# Side-chain replacements in an antibody Fv against a Photobacterium damselae HAD family hydrolase

The target hydrolase: MKLFILDIDGLLIDEDQFDRECYIKAINQELNIQVTADELCKLNVTDASALDHFIECYQIKESRSVLHRQVEKTYYQLLRQALIERNYSDQDKAKVHNLFSELKARKDLHLAVVSSHWGSIAKLKLWAMGIELNRLTFASASDALHFVDVVALASFRAKQDAGELFAERLLISDAEAACKIAKELKDTWLSYEQAAALDINIAYVREYEMA

The starting Fv: VH: QVQLQESGPGLVAPSQSLSITCTVSGFSLDSYFMNWVRQPPGKGLEWLGMIENDFYETYNSALKSRLSISKDNSKSQVFLKMNSLHTDDTARYYCARDVGFYLAYWGQGTTVTVSS VL: DIVLTQSPASLSASVGETVTITCRASGNVYNYLAWYQQKQGKSPQLLVYYANKLEDGVPSRFSGSGSGTQYSLKINSLQPDDFGSYYCQHLLDPATFGGGTKLEIK

The site combines helical target residues (Arg69 to Glu85, Asp90, and Ser120 to Ala128) with loops around Asn87 and from Gly130 to Arg135. Numbering is sequential along each chain, not by an antibody scheme. Nothing here comes from an assay: structures and binding effects are all model predictions.

## Heavy-chain S31Q

Heavy-chain Ser31, in CDR-H1, rests on target Asn134 and hydrogen-bonds to its backbone. The predicted verdict on S31Q is essentially unchanged binding. Glutamine lies against Leu133 and Asn134 without that bond, perhaps an even trade. The starting design remains the current lead.

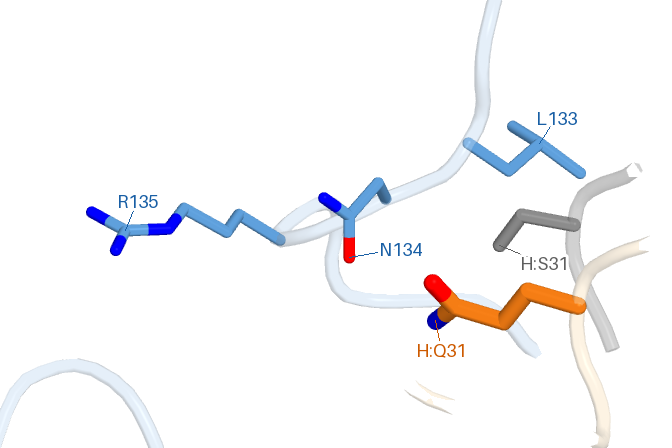
Heavy-chain S31Q near target Leu133, Asn134 and Arg135, with the old side chain gray, the new one orange and target residues blue. In every panel, a dashed line is a polar contact in that particular model; only those that persist from model to model count as bonds in the text.

## Heavy-chain S28N and F55L

Heavy-chain Ser28 hydrogen-bonds through its backbone to target Asn134, while Phe55, in CDR-H2, sits against target Glu72, Lys73, Tyr76 and Ser120. The binder bearing S28N and F55L is predicted to engage far less tightly than the current lead. No reliable binding mode emerges, and this step cannot separate the two replacements. Neither is kept.

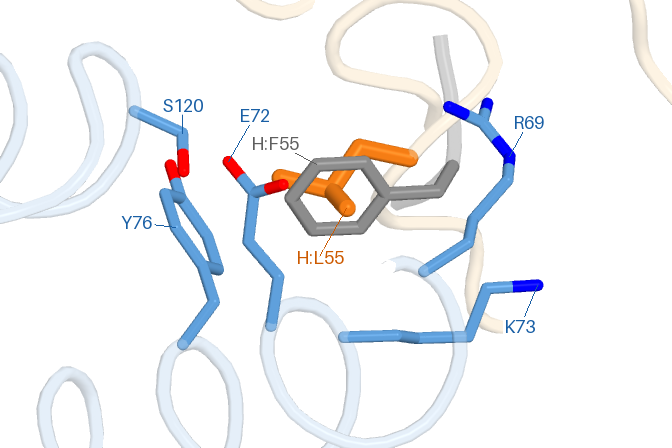
Heavy-chain F55L with target Arg69, Glu72, Lys73, Tyr76 and Ser120.

## Heavy-chain F55Q

Here heavy-chain Phe55 changes alone, on the same patch around target Tyr76. Predicted affinity following F55Q turns out much lower, and the Fv cannot be placed with confidence. A polar amide is probably a poor cover for the tyrosine ring and neighboring aliphatic stems. Phe55 stays.

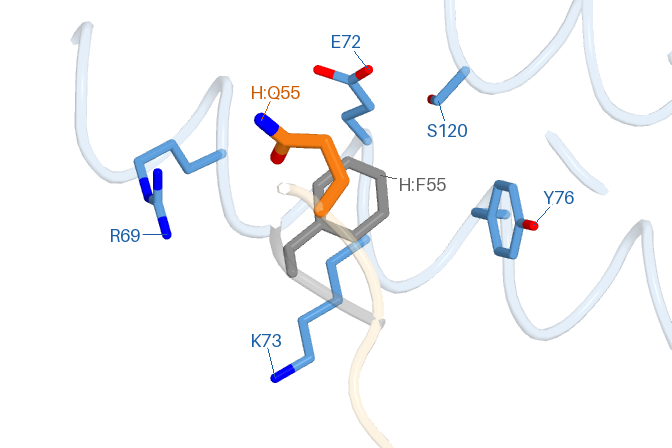
Heavy-chain F55Q beside target Glu72, Lys73 and Tyr76.

## Heavy-chain Y56T

Heavy-chain Tyr56 lies against target Tyr76, Gln77 and Arg80. Built from the current lead, the Y56T variant is modelled as by far the weaker binder. Its placement is uncertain, but threonine plausibly lacks the reach and flat surface to cover Arg80. The replacement is dropped.

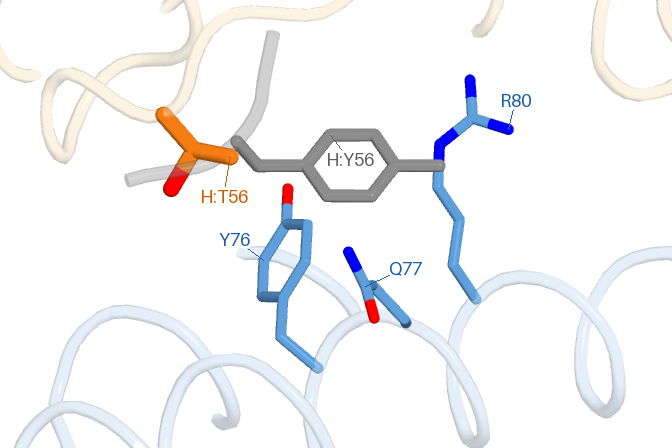
Heavy-chain Y56T overlaid on the earlier design's pose, with target Tyr76, Gln77 and Arg80.

## Heavy-chain S31D

This step returns to heavy-chain Ser31 and its contact with target Asn134. Bearing S31D, the binder is predicted to bind more strongly, and it becomes the current lead.

Asp31 touches target Leu133 and hydrogen-bonds to the Arg135 backbone. Heavy-chain Ser28 loses its bond, but the heavy-chain Asp30 backbone bonds to Lys123, Phe55 reaches Arg69, and Arg97 forms a salt bridge with Glu132. Since neutral glutamine brings no gain, negative charge near target Lys123 and Arg135 is a likely explanation.

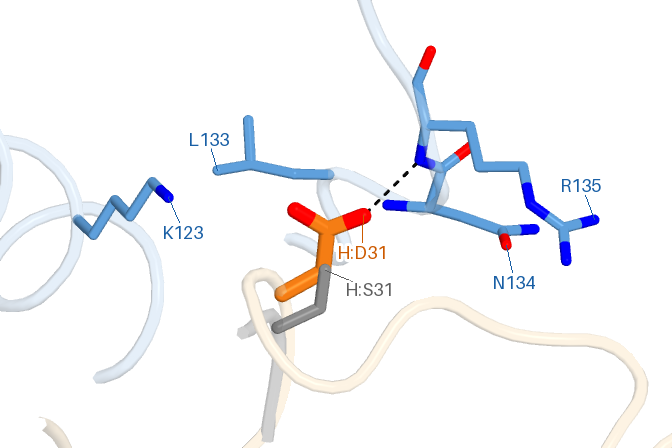
Heavy-chain S31D among target Lys123, Leu133, Asn134 and Arg135.

## Heavy-chain D31T and light-chain D93L

Heavy-chain Asp31 contacts target Leu133 and the Arg135 backbone, while light-chain Asp93, in CDR-L3, only grazes target Arg80. The computed verdict on D31T with D93L is sharply reduced binding, with no dependable bound structure. Both remove a negative charge near positive target residues, so either could contribute. The pair is discarded.

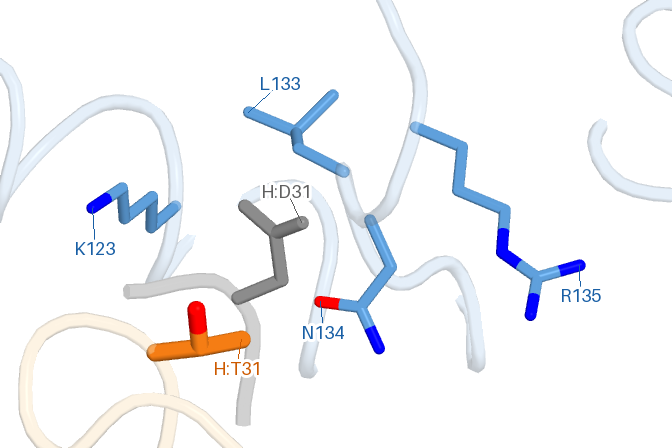
Heavy-chain D31T near target Lys123, Leu133, Asn134 and Arg135.

## Heavy-chain F27D and light-chain Y30K

Heavy-chain Phe27 brushes target Asn134 and Arg135. Light-chain Tyr30, in CDR-L1, lies on target Ile84, Glu85 and Asn87, bonding to the last through its backbone. With F27D and Y30K, the binder is expected to engage more tightly than the current lead, and both carry forward.

Asp27 settles against Asn134, and Lys30 keeps the backbone bond while adding a salt bridge to Glu85. Heavy-chain Asp31 now touches Lys123 and Asn53 bonds to Tyr76, although heavy-chain Asp30, Asp31 and Tyr32 lose hydrogen bonds. Better charge matching is plausible, but neither replacement can claim the gain alone.

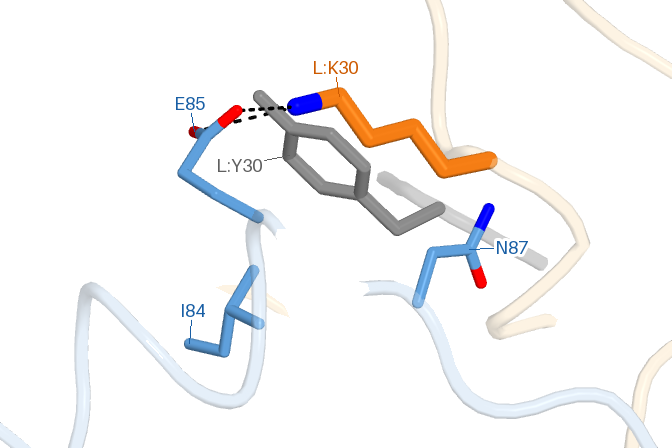
Light-chain Y30K with target Ile84, Glu85 and Asn87.

## Heavy-chain E52V

Heavy-chain Glu52 hydrogen-bonds to target Tyr76 and forms a salt bridge with Arg80. Computed affinity following E52V turns out far lower, and the model finds no convincing arrangement. Valine can make neither polar interaction, which probably explains the loss. Glu52 is retained.

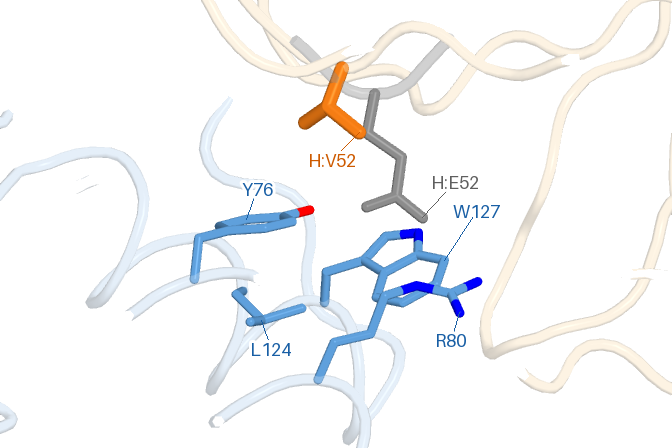
Heavy-chain E52V near target Tyr76, Arg80, Leu124 and Trp127.

## Heavy-chain V99I and Y105H

In CDR-H3, heavy-chain Val99 touches target Gly130 and Glu132, and Tyr105 hydrogen-bonds to Glu132. The variant with V99I and Y105H is predicted to be neither clearly stronger nor weaker. Ile99 keeps valine's contacts, while His105 has no lasting partner. The tyrosine's bond may be dispensable, unless isoleucine compensates. The current lead stands.

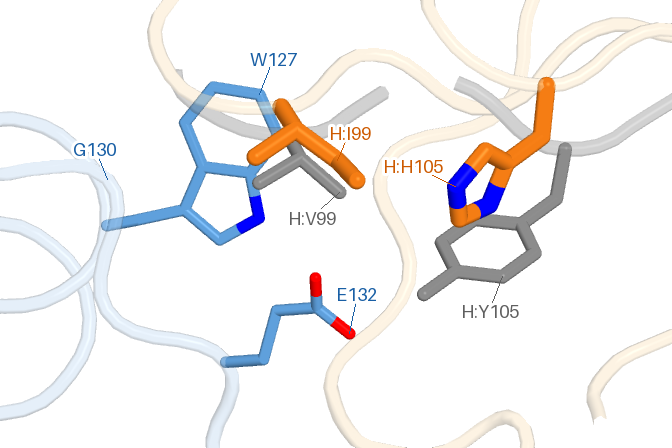
Heavy-chain V99I and Y105H with target Trp127, Gly130 and Glu132.

## Light-chain K53T

Light-chain Lys53, in CDR-L2, forms a salt bridge with target Asp90. Bearing K53T, the binder binds more strongly in the model and takes over as the current lead.

Thr53 hydrogen-bonds to Asp90, and nearby light-chain Tyr50 gains packing against target Asn87 and Tyr88. The shorter side chain may let this loop sit closer, outweighing an exposed, flexible charge pair.

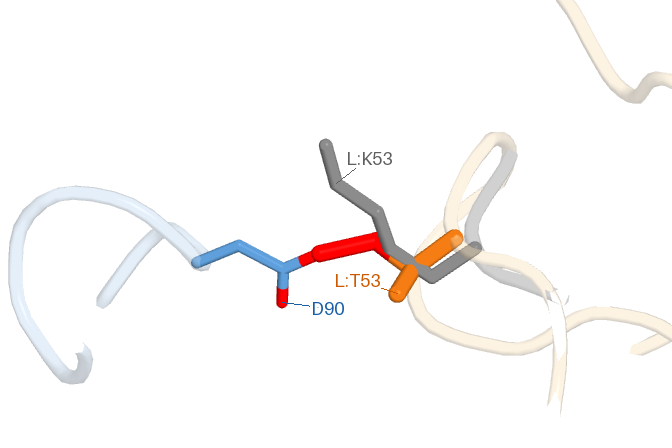
Light-chain K53T beside target Asp90.

## Heavy-chain F33H

Heavy-chain Phe33 lies against target Trp127. The predicted verdict on F33H is reduced binding. His33 keeps the contact and adds a hydrogen bond to Trp127, and further bonds appear elsewhere, but heavy-chain Tyr105 leaves Glu132 and light-chain Tyr50 leaves Tyr88. Burying a more polar ring may cost more than the new bonds return. Phe33 stays.

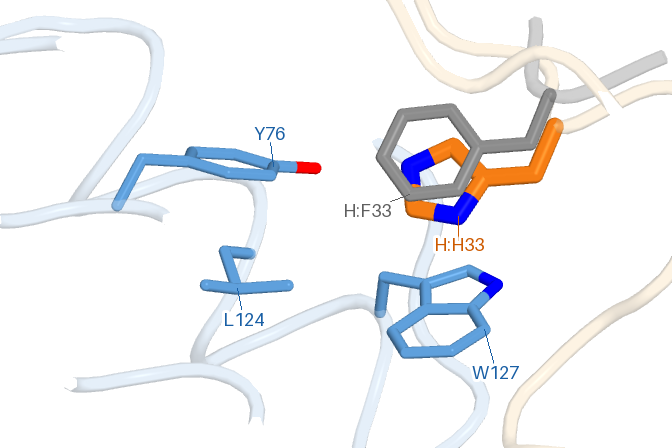
Heavy-chain F33H among target Tyr76, Leu124 and Trp127.

## Heavy-chain F55L

Heavy-chain Phe55 now covers target Arg69, Glu72, Lys73, Tyr76 and Ser120, with a backbone bond to Gln77. The binder bearing F55L alone is predicted to engage about as tightly as the current lead, which stays in place.

Leucine gives up Arg69 and Ser120 but keeps the rest, suggesting that nonpolar bulk matters more than aromaticity. This casts suspicion on S28N in the earlier pair, although the background has changed since then.

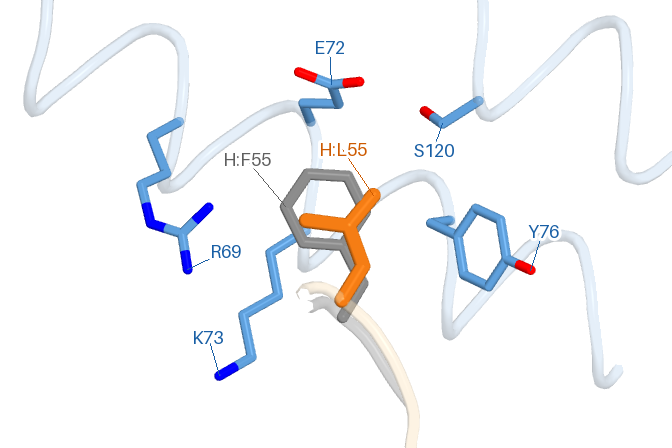
Heavy-chain F55L against target Arg69, Glu72, Lys73, Tyr76 and Ser120.

## Light-chain Y32L

Light-chain Tyr32 rests on target Ile84 and Asn87 and hydrogen-bonds to the Ile84 backbone. Predicted affinity following Y32L turns out lower. Leu32 merely skims target Lys93, and light-chain Tyr50 loses Asn87 and Tyr88, despite some new packing on Ile84 and Lys93. The tyrosine's ring and hydroxyl probably steady this edge of the interface, and it is kept.

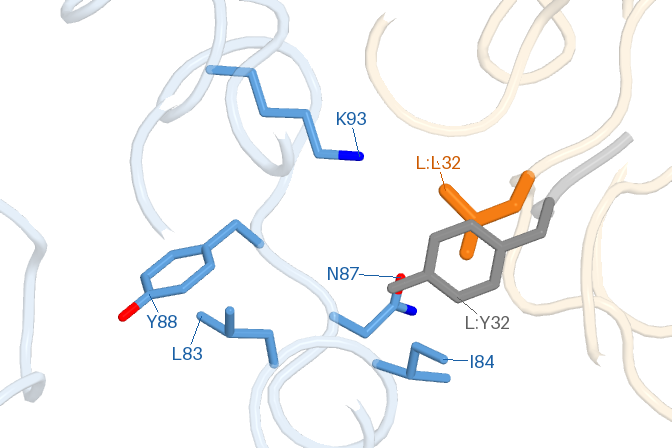
Light-chain Y32L near target Leu83, Ile84, Asn87, Tyr88 and Lys93.

## Heavy-chain E52V, with light-chain Thr53 present

Heavy-chain Glu52 still pairs with target Tyr76 and Arg80. Rebuilt from the current lead, the E52V variant is predicted to be much the weaker binder and is set aside. Val52 hardly reaches Tyr76, heavy-chain Asn53 loses that residue too, and the Phe55 backbone bond to Gln77 disappears. The glutamate seems to position its whole loop.

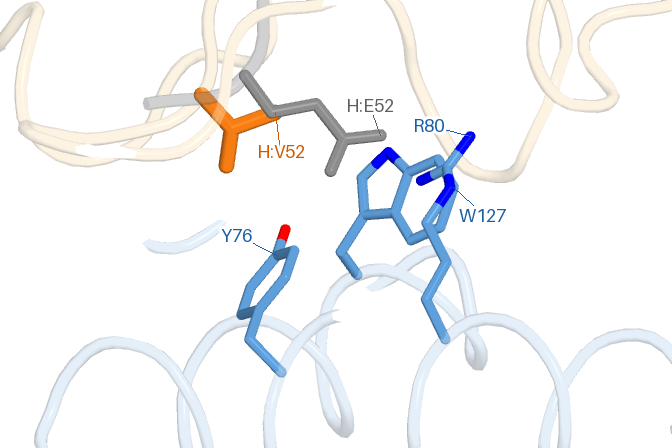
Heavy-chain E52V with target Tyr76, Arg80 and Trp127.

## Heavy-chain F55G and R97D

Heavy-chain Phe55 covers the patch around target Tyr76, and Arg97 forms a salt bridge with target Glu132. Bearing F55G and R97D, the binder is expected to bind far less strongly.

Neither new residue holds a stable contact, the Fv shifts, and heavy-chain Asp54, heavy-chain Tyr56 and light-chain Tyr32 lose polar interactions. Glycine removes the nonpolar surface and aspartate could repel Glu132, but their shares are unknown. Neither carries forward.

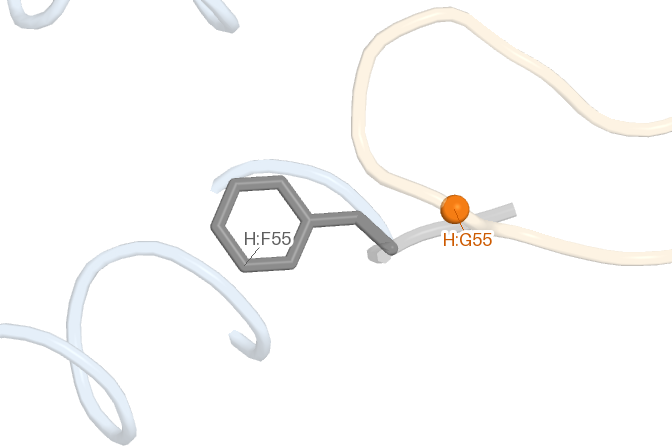
Heavy-chain F55G, with the old binder overlaid on the new pose and no target residue near enough to draw.

## Heavy-chain F33L

This step revisits heavy-chain Phe33, which sits against target Trp127. The modelled verdict on F33L is greatly reduced binding, so it is dropped. Leu33 still touches Trp127, and only the light-chain Tyr50 contact with Tyr88 disappears, so the contacts do not explain a loss this large. Since histidine costs less, a flat aromatic face may be what matters.

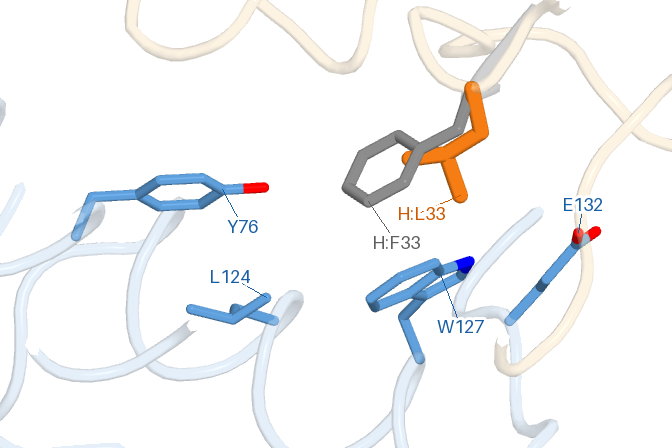
Heavy-chain F33L near target Tyr76, Leu124, Trp127 and Glu132.

## Heavy-chain D54E

Heavy-chain Asp54 lies against target Arg69 and forms a salt bridge with it. The binder bearing D54E is predicted to engage about as tightly as the current lead. Glu54 keeps the bridge with less packing, so the flexible arginine apparently accepts either length. Asp54 remains.

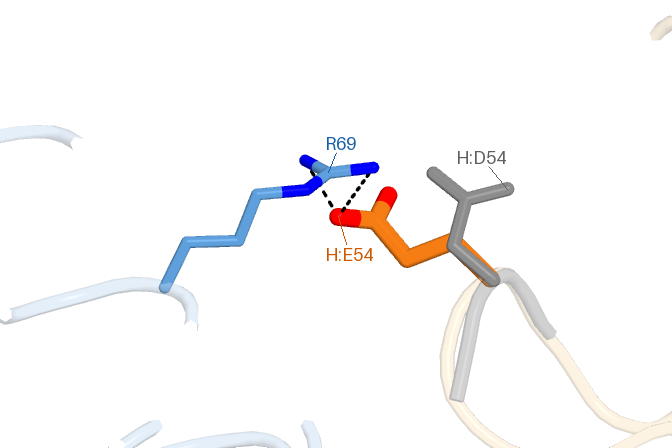
Heavy-chain D54E beside target Arg69.

## The resulting design

The best design carries heavy-chain F27D and S31D with light-chain Y30K and K53T. It has a confidently modelled interface and is predicted to bind far better than the start.

Its sequence: VH: QVQLQESGPGLVAPSQSLSITCTVSGDSLDDYFMNWVRQPPGKGLEWLGMIENDFYETYNSALKSRLSISKDNSKSQVFLKMNSLHTDDTARYYCARDVGFYLAYWGQGTTVTVSS VL: DIVLTQSPASLSASVGETVTITCRASGNVKNYLAWYQQKQGKSPQLLVYYANTLEDGVPSRFSGSGSGTQYSLKINSLQPDDFGSYYCQHLLDPATFGGGTKLEIK

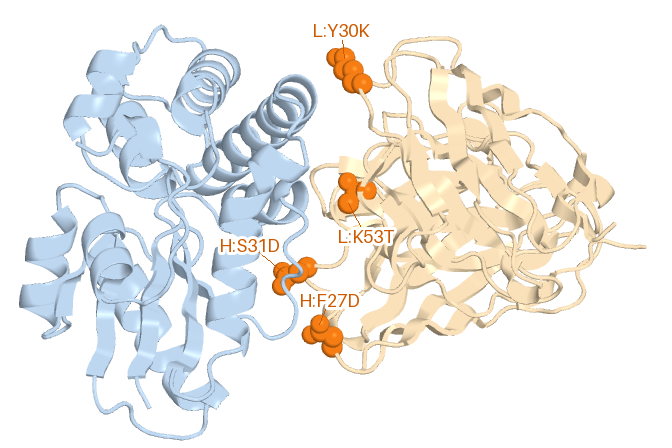
The whole final complex, with the target pale blue, the binder pale orange and side chains that differ from the start as orange spheres.

## What this target wants from a binder

The predictions favor a core built around target Tyr76, Arg80 and Trp127. That means heavy-chain Glu52 for polar pairing, a broad ring at heavy-chain 56, phenylalanine at heavy-chain 33, and nonpolar bulk at heavy-chain 55, where leucine serves in the improved background. Heavy-chain Phe101 also covers Ile84 and Trp127, though it is never varied.

Around that core, they favor an acid at heavy-chain 31 near target Lys123, and either acid at heavy-chain 54 facing Arg69. Light-chain 32 prefers tyrosine against Ile84 and Asn87, and light-chain 53 prefers threonine to lysine beside Asp90. Heavy-chain Asp27 and light-chain Lys30 are supported only as a pair.

The predictions argue against valine at heavy-chain 52, glutamine at 55, threonine at 56, histidine or leucine at 33, and leucine at light-chain 32. They also caution against judging by polar contacts alone: predicted binding falls when heavy-chain His33 adds a hydrogen bond, and rises when light-chain Thr53 gives up a salt bridge.